The target is an NADPH-dependent FMN reductase from Chryseobacterium, possibly a single domain of it. The site combines β-strands, hydrophobic helix surfaces and loops near the N-terminus.

Target sequence: MYDDLSALPHFDTSLTDRDTPDEVLNIREKIEHSAGVLFSTPEYIFSIPSRLKNLLEWCVSTTVFSGKQVAVITASADGEKGHEELVMILKTLGATIEHQHQLLIKGIKGRFKDGLLENNTFARVSTLITDFESVVSHN

Starting minibinder, 66 residues: MSERERERERLKKLKEKAIEKLEENPEEGAAAILLLLIIEALLKANGKKGKFSVDEDPNGIIVIFN

Structure prediction before any mutation:
Amino acid sequence: MYDDLSALPHFDTSLTDRDTPDEVLNIREKIEHSAGVLFSTPEYIFSIPSRLKNLLEWCVSTTVFSGKQVAVITASADGEKGHEELVMILKTLGATIEHQHQLLIKGIKGRFKDGLLENNTFARVSTLITDFESVVSHN
Amino acid sequence: MSERERERERLKKLKEKAIEKLEENPEEGAAAILLLLIIEALLKANGKKGKFSVDEDPNGIIVIFN
């Protein structure tokens, strides 16, 4: 079980190909041997969270995302810039992100009532997850 | 306690923390709750436990399918 992206040290270009920290090697290996990866993230200051960006920077020198099936859900008040950034970065790293596996949920505060996600938004998320799981399971 | 029971208990604790965070800050809690709903759906519908791993930080969530 991978526990926490915040456990990764800050990216260091001098360590990306030699003397790489074990935490980085471990998550690179999990991604490399995975059938697929799903990101579910908020937007912070018009961008993705710093810990997520840090993971992606550690992966720039690798092929762990090349041809990898990836799904992206962004949920925020706006989230448009962070969503576009994450999709662009992952595609630049070589990931395969189908249109139906990309979901931007704007106005996330207003989509919850009494701690429950509204039915329409829940259905969109559930459809994405079911489709993505089916794709990665039939590899 | 089996490893499956430990994993289920960990996910339950993460869900409880995410619900508390949703009440404090809906944007930060929402991403975590969405991922926990994803996990619950995968655990119930798939029956193939151990097929994925999850970042346990409710604010920055990645799911790796094995």

Initially, the binder's second strand pairs with target residues Ala35 to Ser40, while its second helix lies against target Ile108, Phe112, Phe122 and Ile129. All structures and outcomes here are computed, so each verdict reflects a predicted interface rather than a measurement.

## Variant 1

Glu27Ala, Ala31Gly, Leu35Phe and Leu42Phe together come out behind the starting design in the prediction. The mutations lie in the second helix and preceding loop, where Glu27 originally meets target Lys109 and Leu42 meets target Ile129. The variant cannot be placed reliably, leaving the cause unresolved.

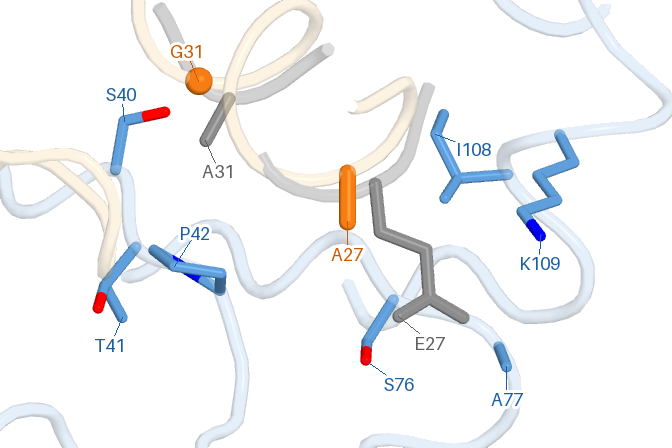
Glu27Ala and Ala31Gly overlaid on the earlier pose near target Pro42 and Lys109, with old side chains gray, new ones orange and target residues blue. Dashes in these pictures mark polar contacts in a single prediction; only those that persist from model to model count as bonds in the text.

## Variant 2

Ile61Leu, in the second strand, leaves predicted binding about the same. Leucine keeps the backbone hydrogen bond to target Ser40 and adds packing against Leu5, Thr41, Arg51 and Leu52 of the target. These contacts bring no evident advantage, and the starting design stays.

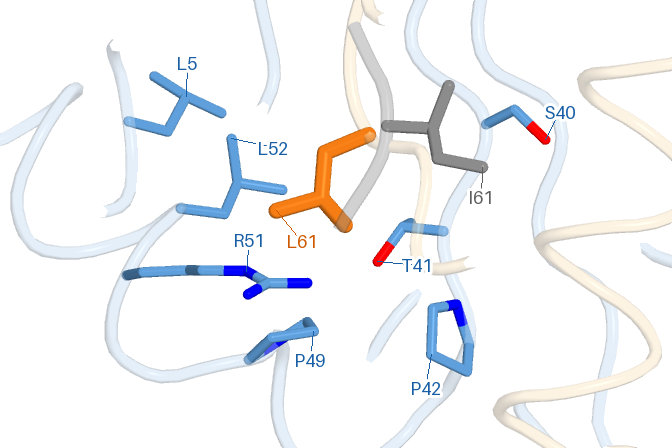
Ile61Leu with target Leu5, Ser40, Arg51 and Leu52.

## Variant 3

With Glu7Arg, Glu28Gln, Ile38Arg and Leu42Phe, computed binding goes down. Binder Glu28 originally rests on target Tyr44, and binder Ile38 and Leu42 on target Ile129. Arginine may be poorly suited to the latter, hydrophobic spot, but no dependable pose emerges and no mutation is isolated.

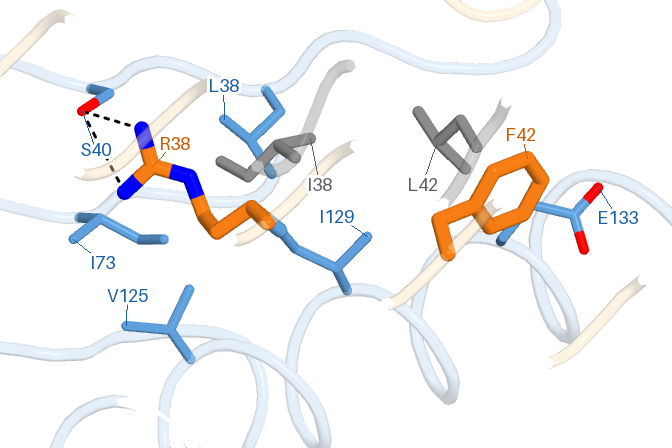
Ile38Arg and Leu42Phe with target Val125 and Ile129.

## Variant 4

Ala30Asp, early in the second helix, makes predicted binding much stronger. Alanine touches target Ile108 and Phe112, whereas aspartate touches Ile108 and Lys109, whose positive charge plausibly suits it. Binder Glu27 gains a backbone hydrogen bond to that lysine, and binder Leu36 reaches target Phe112 and Leu117. This becomes the best design so far.

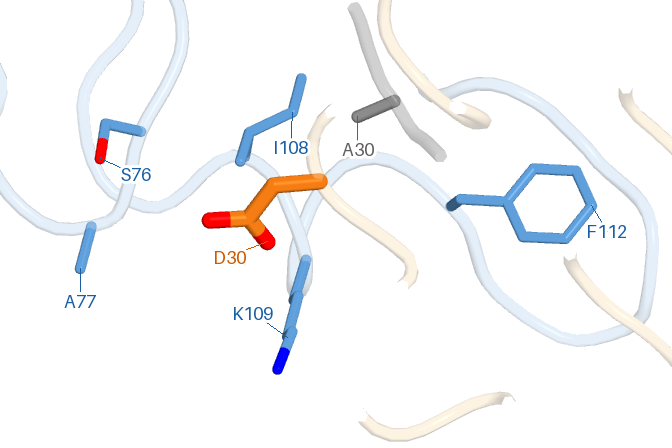
Ala30Asp with target Ile108, Lys109 and Phe112.

## Variant 5

Leu37Phe is expected to reduce affinity greatly. This second-helix leucine sits among target Leu117, Thr121, Phe122 and Val125, but phenylalanine finds no stable contact. The binder shifts, and its Asp30 leaves target Ile108 and Lys109. The ring is probably too bulky for the space.

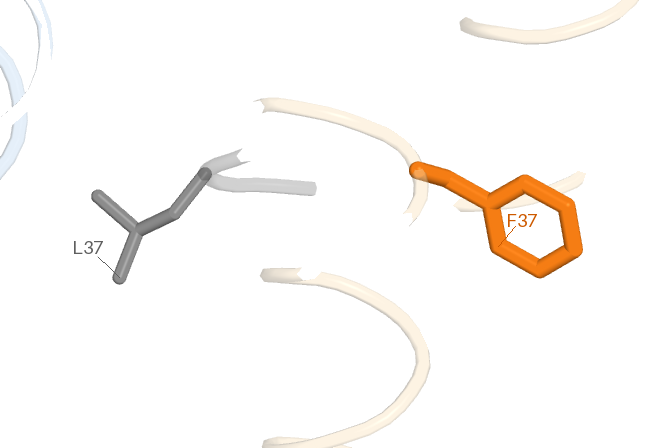
Leu37Phe, with the old binder overlaid on the new pose and no target residue close enough to draw.

## Variant 6

Predicted binding is weaker with Ile38Met, Gly60Met, Ile61His and Ile64Ser. Both methionines add packing, and His61 retains the backbone bond to target Ser40. In the second strand, however, Ser64 gives up isoleucine's contact with target Val37. That hydrophobic loss may contribute, though the effects cannot be separated.

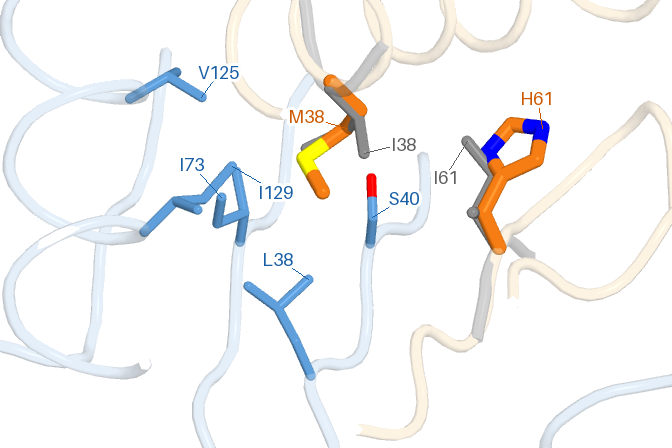
Ile38Met and Ile61His with target Leu38, Ser40 and Ile129.

## Variant 7

Phe65Ile, at the end of the second strand, comes out far behind in the prediction. Phenylalanine covers target Gly36, Phe132, Glu133 and Val136, while isoleucine keeps the backbone pairing but packs only against Phe132. The pose also moves, suggesting that the broad ring anchors this end.

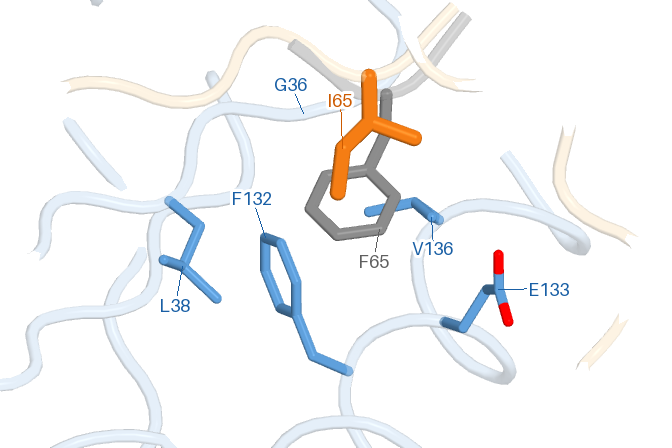
Phe65Ile with target Gly36, Phe132, Glu133 and Val136.

## Variant 8

Val63Ile lowers computed binding. Either residue pairs with and rests against target Leu38, while neighboring binder Ile64 trades target Val37 for Lys30. The contacts do not clearly explain the result.

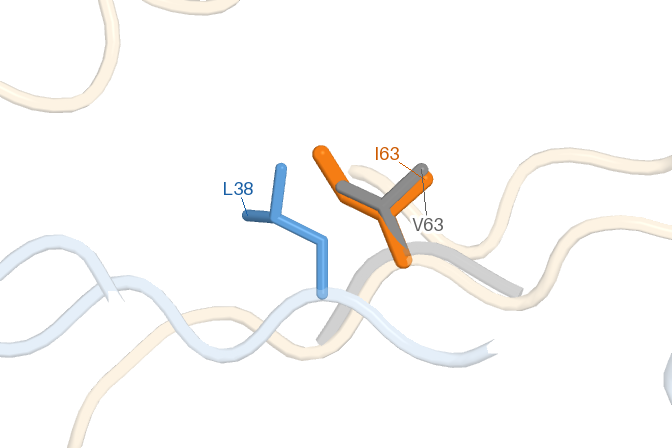
Val63Ile with target Leu38.

## Variant 9

Combining Lys49Glu, Val54Pro, Glu56Lys and Asn66Tyr is expected to reduce affinity. Terminal Tyr66 adopts the contacts previously made by binder Phe65, suggesting that the strand slips in register. In the shifted pose, binder Leu37 and Ile38 lose target Val125 and Ile129, respectively. The new Glu49 only grazes target Glu133, possibly through charge repulsion.

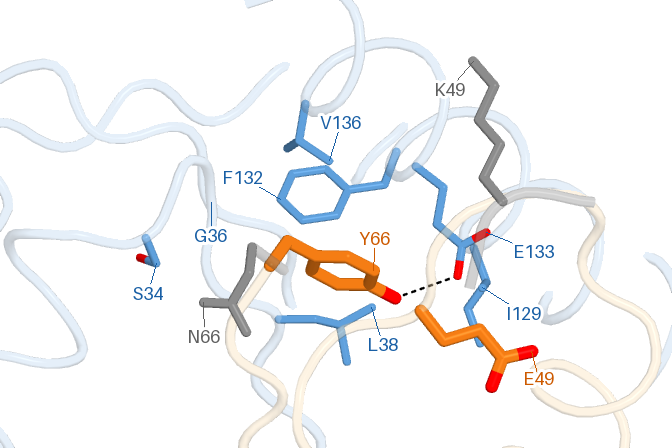
Asn66Tyr and Lys49Glu with target Phe132, Glu133 and Val136.

## Variant 10

With Lys49Ile, Asp55Ile, Glu56Ala and Gly60Asn, computed binding goes up sharply. In the first strand, Ile55 exchanges aspartate's salt bridge to target Lys30 for packing against target Asp4, Leu5 and Ile27, and Ala56 pairs its backbone with that Asp4. Where glycine made little contact, Asn60 meets target Leu5 and hydrogen-bonds to target Thr41. Loop residue Ile49 stays against target Glu133.

Elsewhere, binder Arg10 gains a salt bridge to target Asp4. Closer engagement of the target's N-terminus may explain the gain, though no single mutation can be credited. All four are carried forward into the best design so far.

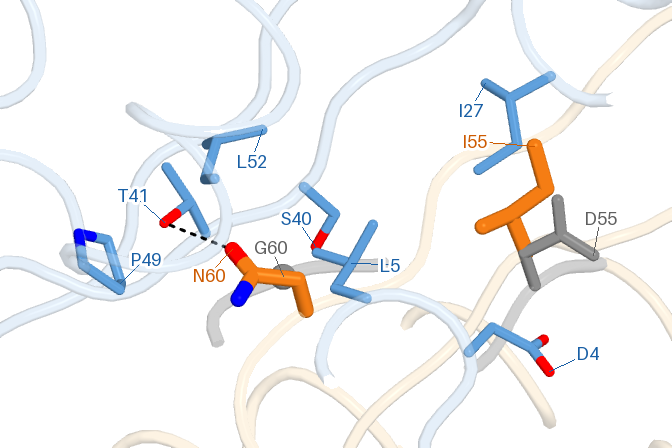
Asp55Ile and Gly60Asn with target Asp4, Leu5, Ile27 and Thr41.

## Variant 11

Ile33Phe, in the second helix, makes predicted binding much weaker. Both side chains contact target Ile108, Lys109 and Phe112, but the salt bridges from binder Asp30 to target Lys109 and binder Arg10 to target Asp4 disappear. The larger ring may disturb how the helix sits.

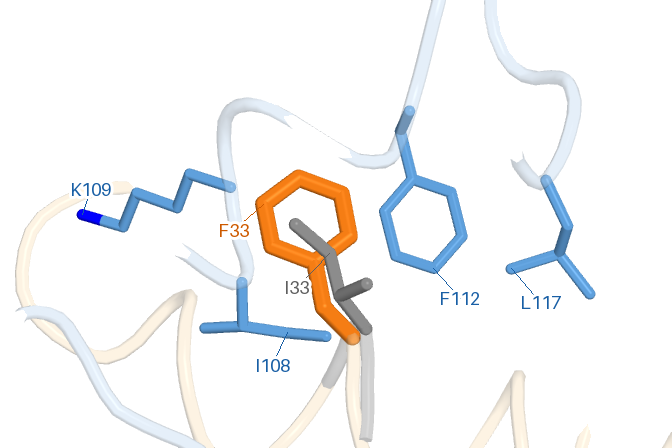
Ile33Phe with target Ile108, Lys109 and Phe112.

## Variant 12

Gly29Tyr, Leu36Tyr, Ile49Asn and Asp57Tyr together fall far behind in the prediction. Tyr29 leans on target Lys109 and Tyr36 keeps leucine's partners, but Asn49 lets go of target Glu133. Binder position 57 moves from target Asp3 and Leu5 to Asp4, Ser6 and Arg51, and binder Arg10 loses its salt bridge. The added bulk may disrupt more than it contributes.

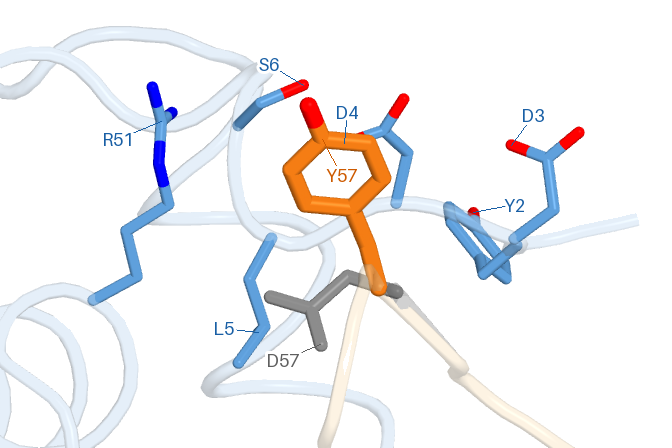
Asp57Tyr with target Asp4, Ser6 and Arg51.

## Variant 13

Computed binding is essentially unchanged by Asn66Gln. Either amide at the binder's C-terminus only brushes the target around Ala35, so the extra length probably matters little. Asn66 is retained.

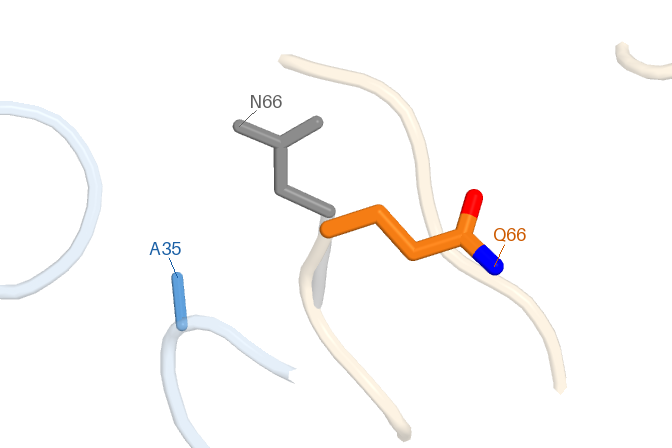
Asn66Gln with target Ala35.

## Variant 14

A large drop in predicted affinity follows Asp30Ile. Isoleucine still meets target Ile108 and Lys109, and reaches target Ser76, but cannot form the salt bridge that aspartate now makes with the lysine. Since aspartate also outperforms alanine, negative charge appears more useful here than hydrophobic surface.

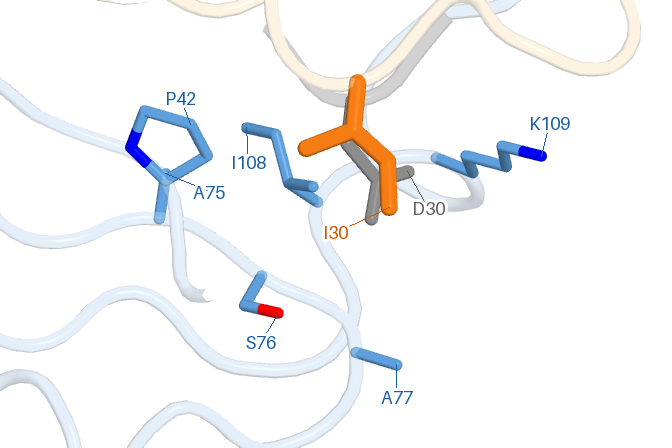
Asp30Ile with target Ser76, Ile108 and Lys109.

## Variant 15

Leu34Phe, Ala45Tyr, Ala56Gly and Asp57Phe send computed binding steeply down. On the second helix, Phe34 adds contact with target Ile73, and Tyr45 lies against target Ser126 and Thr130. In the first strand, Gly56 pairs with target Asp3 instead of Asp4, and Phe57 loses aspartate's packing. A loosened strand is one possible cause.

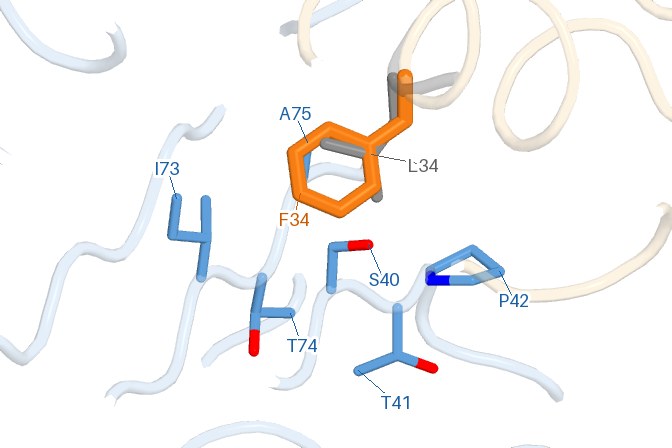
Leu34Phe with target Ser40, Thr41, Ile73 and Ala75.

## Variant 16

Arg10Leu, in the first helix, is expected to reduce affinity. Arginine rests on target Tyr2 and forms a salt bridge with target Asp4, whereas the shorter, uncharged leucine just skims target Met1. Binder Ala56 also loses its bonds to that aspartate, suggesting that arginine helps position the target's N-terminus.

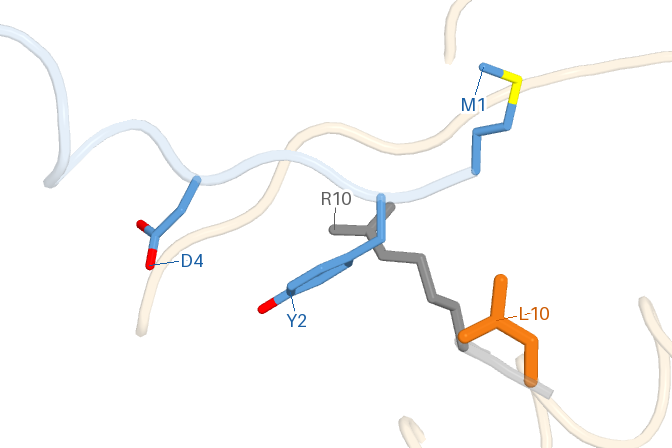
Arg10Leu with target Met1, Tyr2 and Asp4.

## Variant 17

Ile61Leu, repeated on the best design so far, comes out far behind in the prediction. The backbone bond to target Ser40 survives, but the pose shifts, separating binder Arg10, Leu14 and Asp30 from target Asp4, Tyr2 and Ile108, respectively. The same mutation is neutral in variant 2, so its effect apparently depends on the surrounding sequence.

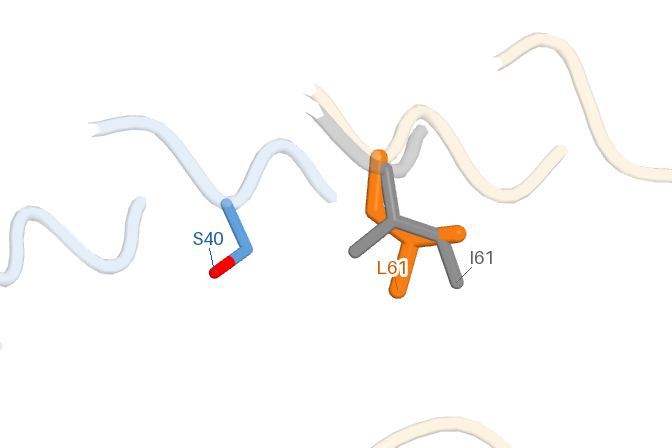
Ile61Leu with target Ser40.

## Variant 18

Ala56Trp weakens predicted binding. Backbone pairing at this first-strand position moves from target Asp4 to Leu5, and binder Arg10 loses its salt bridge. Pairing also moves in the variant containing Ala56Gly, so alanine may offer a useful balance of small size and limited flexibility.

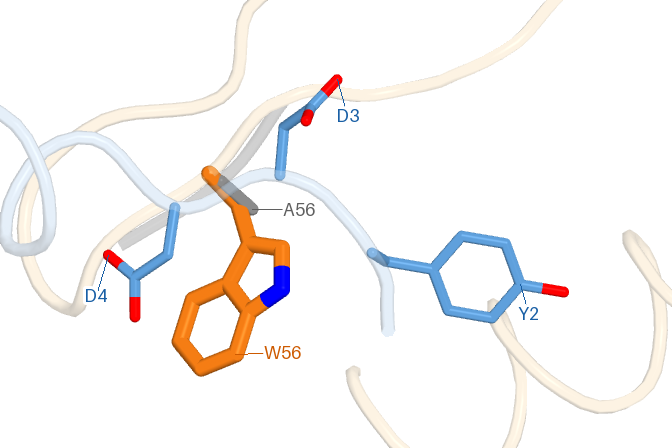
Ala56Trp with target Tyr2, Asp3 and Asp4.

## The resulting design

Variant 10 is the best overall, with much stronger predicted binding than the start and a confidently modelled interface. It carries Ala30Asp, Lys49Ile, Asp55Ile, Glu56Ala and Gly60Asn.

Final sequence: MSERERERERLKKLKEKAIEKLEENPEEGDAAILLLLIIEALLKANGKIGKFSVIADPNNIIVIFN

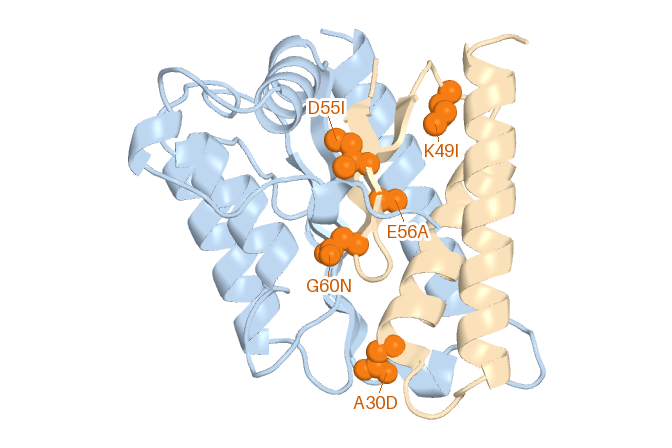
The final complex, with the target pale blue, the binder pale orange and side chains that differ from the start as orange spheres.

The predictions favor a binder strand paired along target Ala35 to Ser40, presenting Ile61, Val63 and an aromatic anchor at binder position 65. On the second helix, they favor an acidic residue at 30 beside target Lys109, with aliphatic Ile33 and Leu37 against the hydrophobic surface around target Phe112 and Phe122. The target's N-terminal region is best served by binder Arg10, together with hydrophobic Ile55, small Ala56 and polar Asn60, three residues introduced as part of one group.

The predictions argue against phenylalanine at binder positions 33 or 37, removing the charge at 10 or 30, and losing the ring at 65. Even conservative swaps in the paired strand can be costly, and added contacts alone do not ensure stronger predicted binding.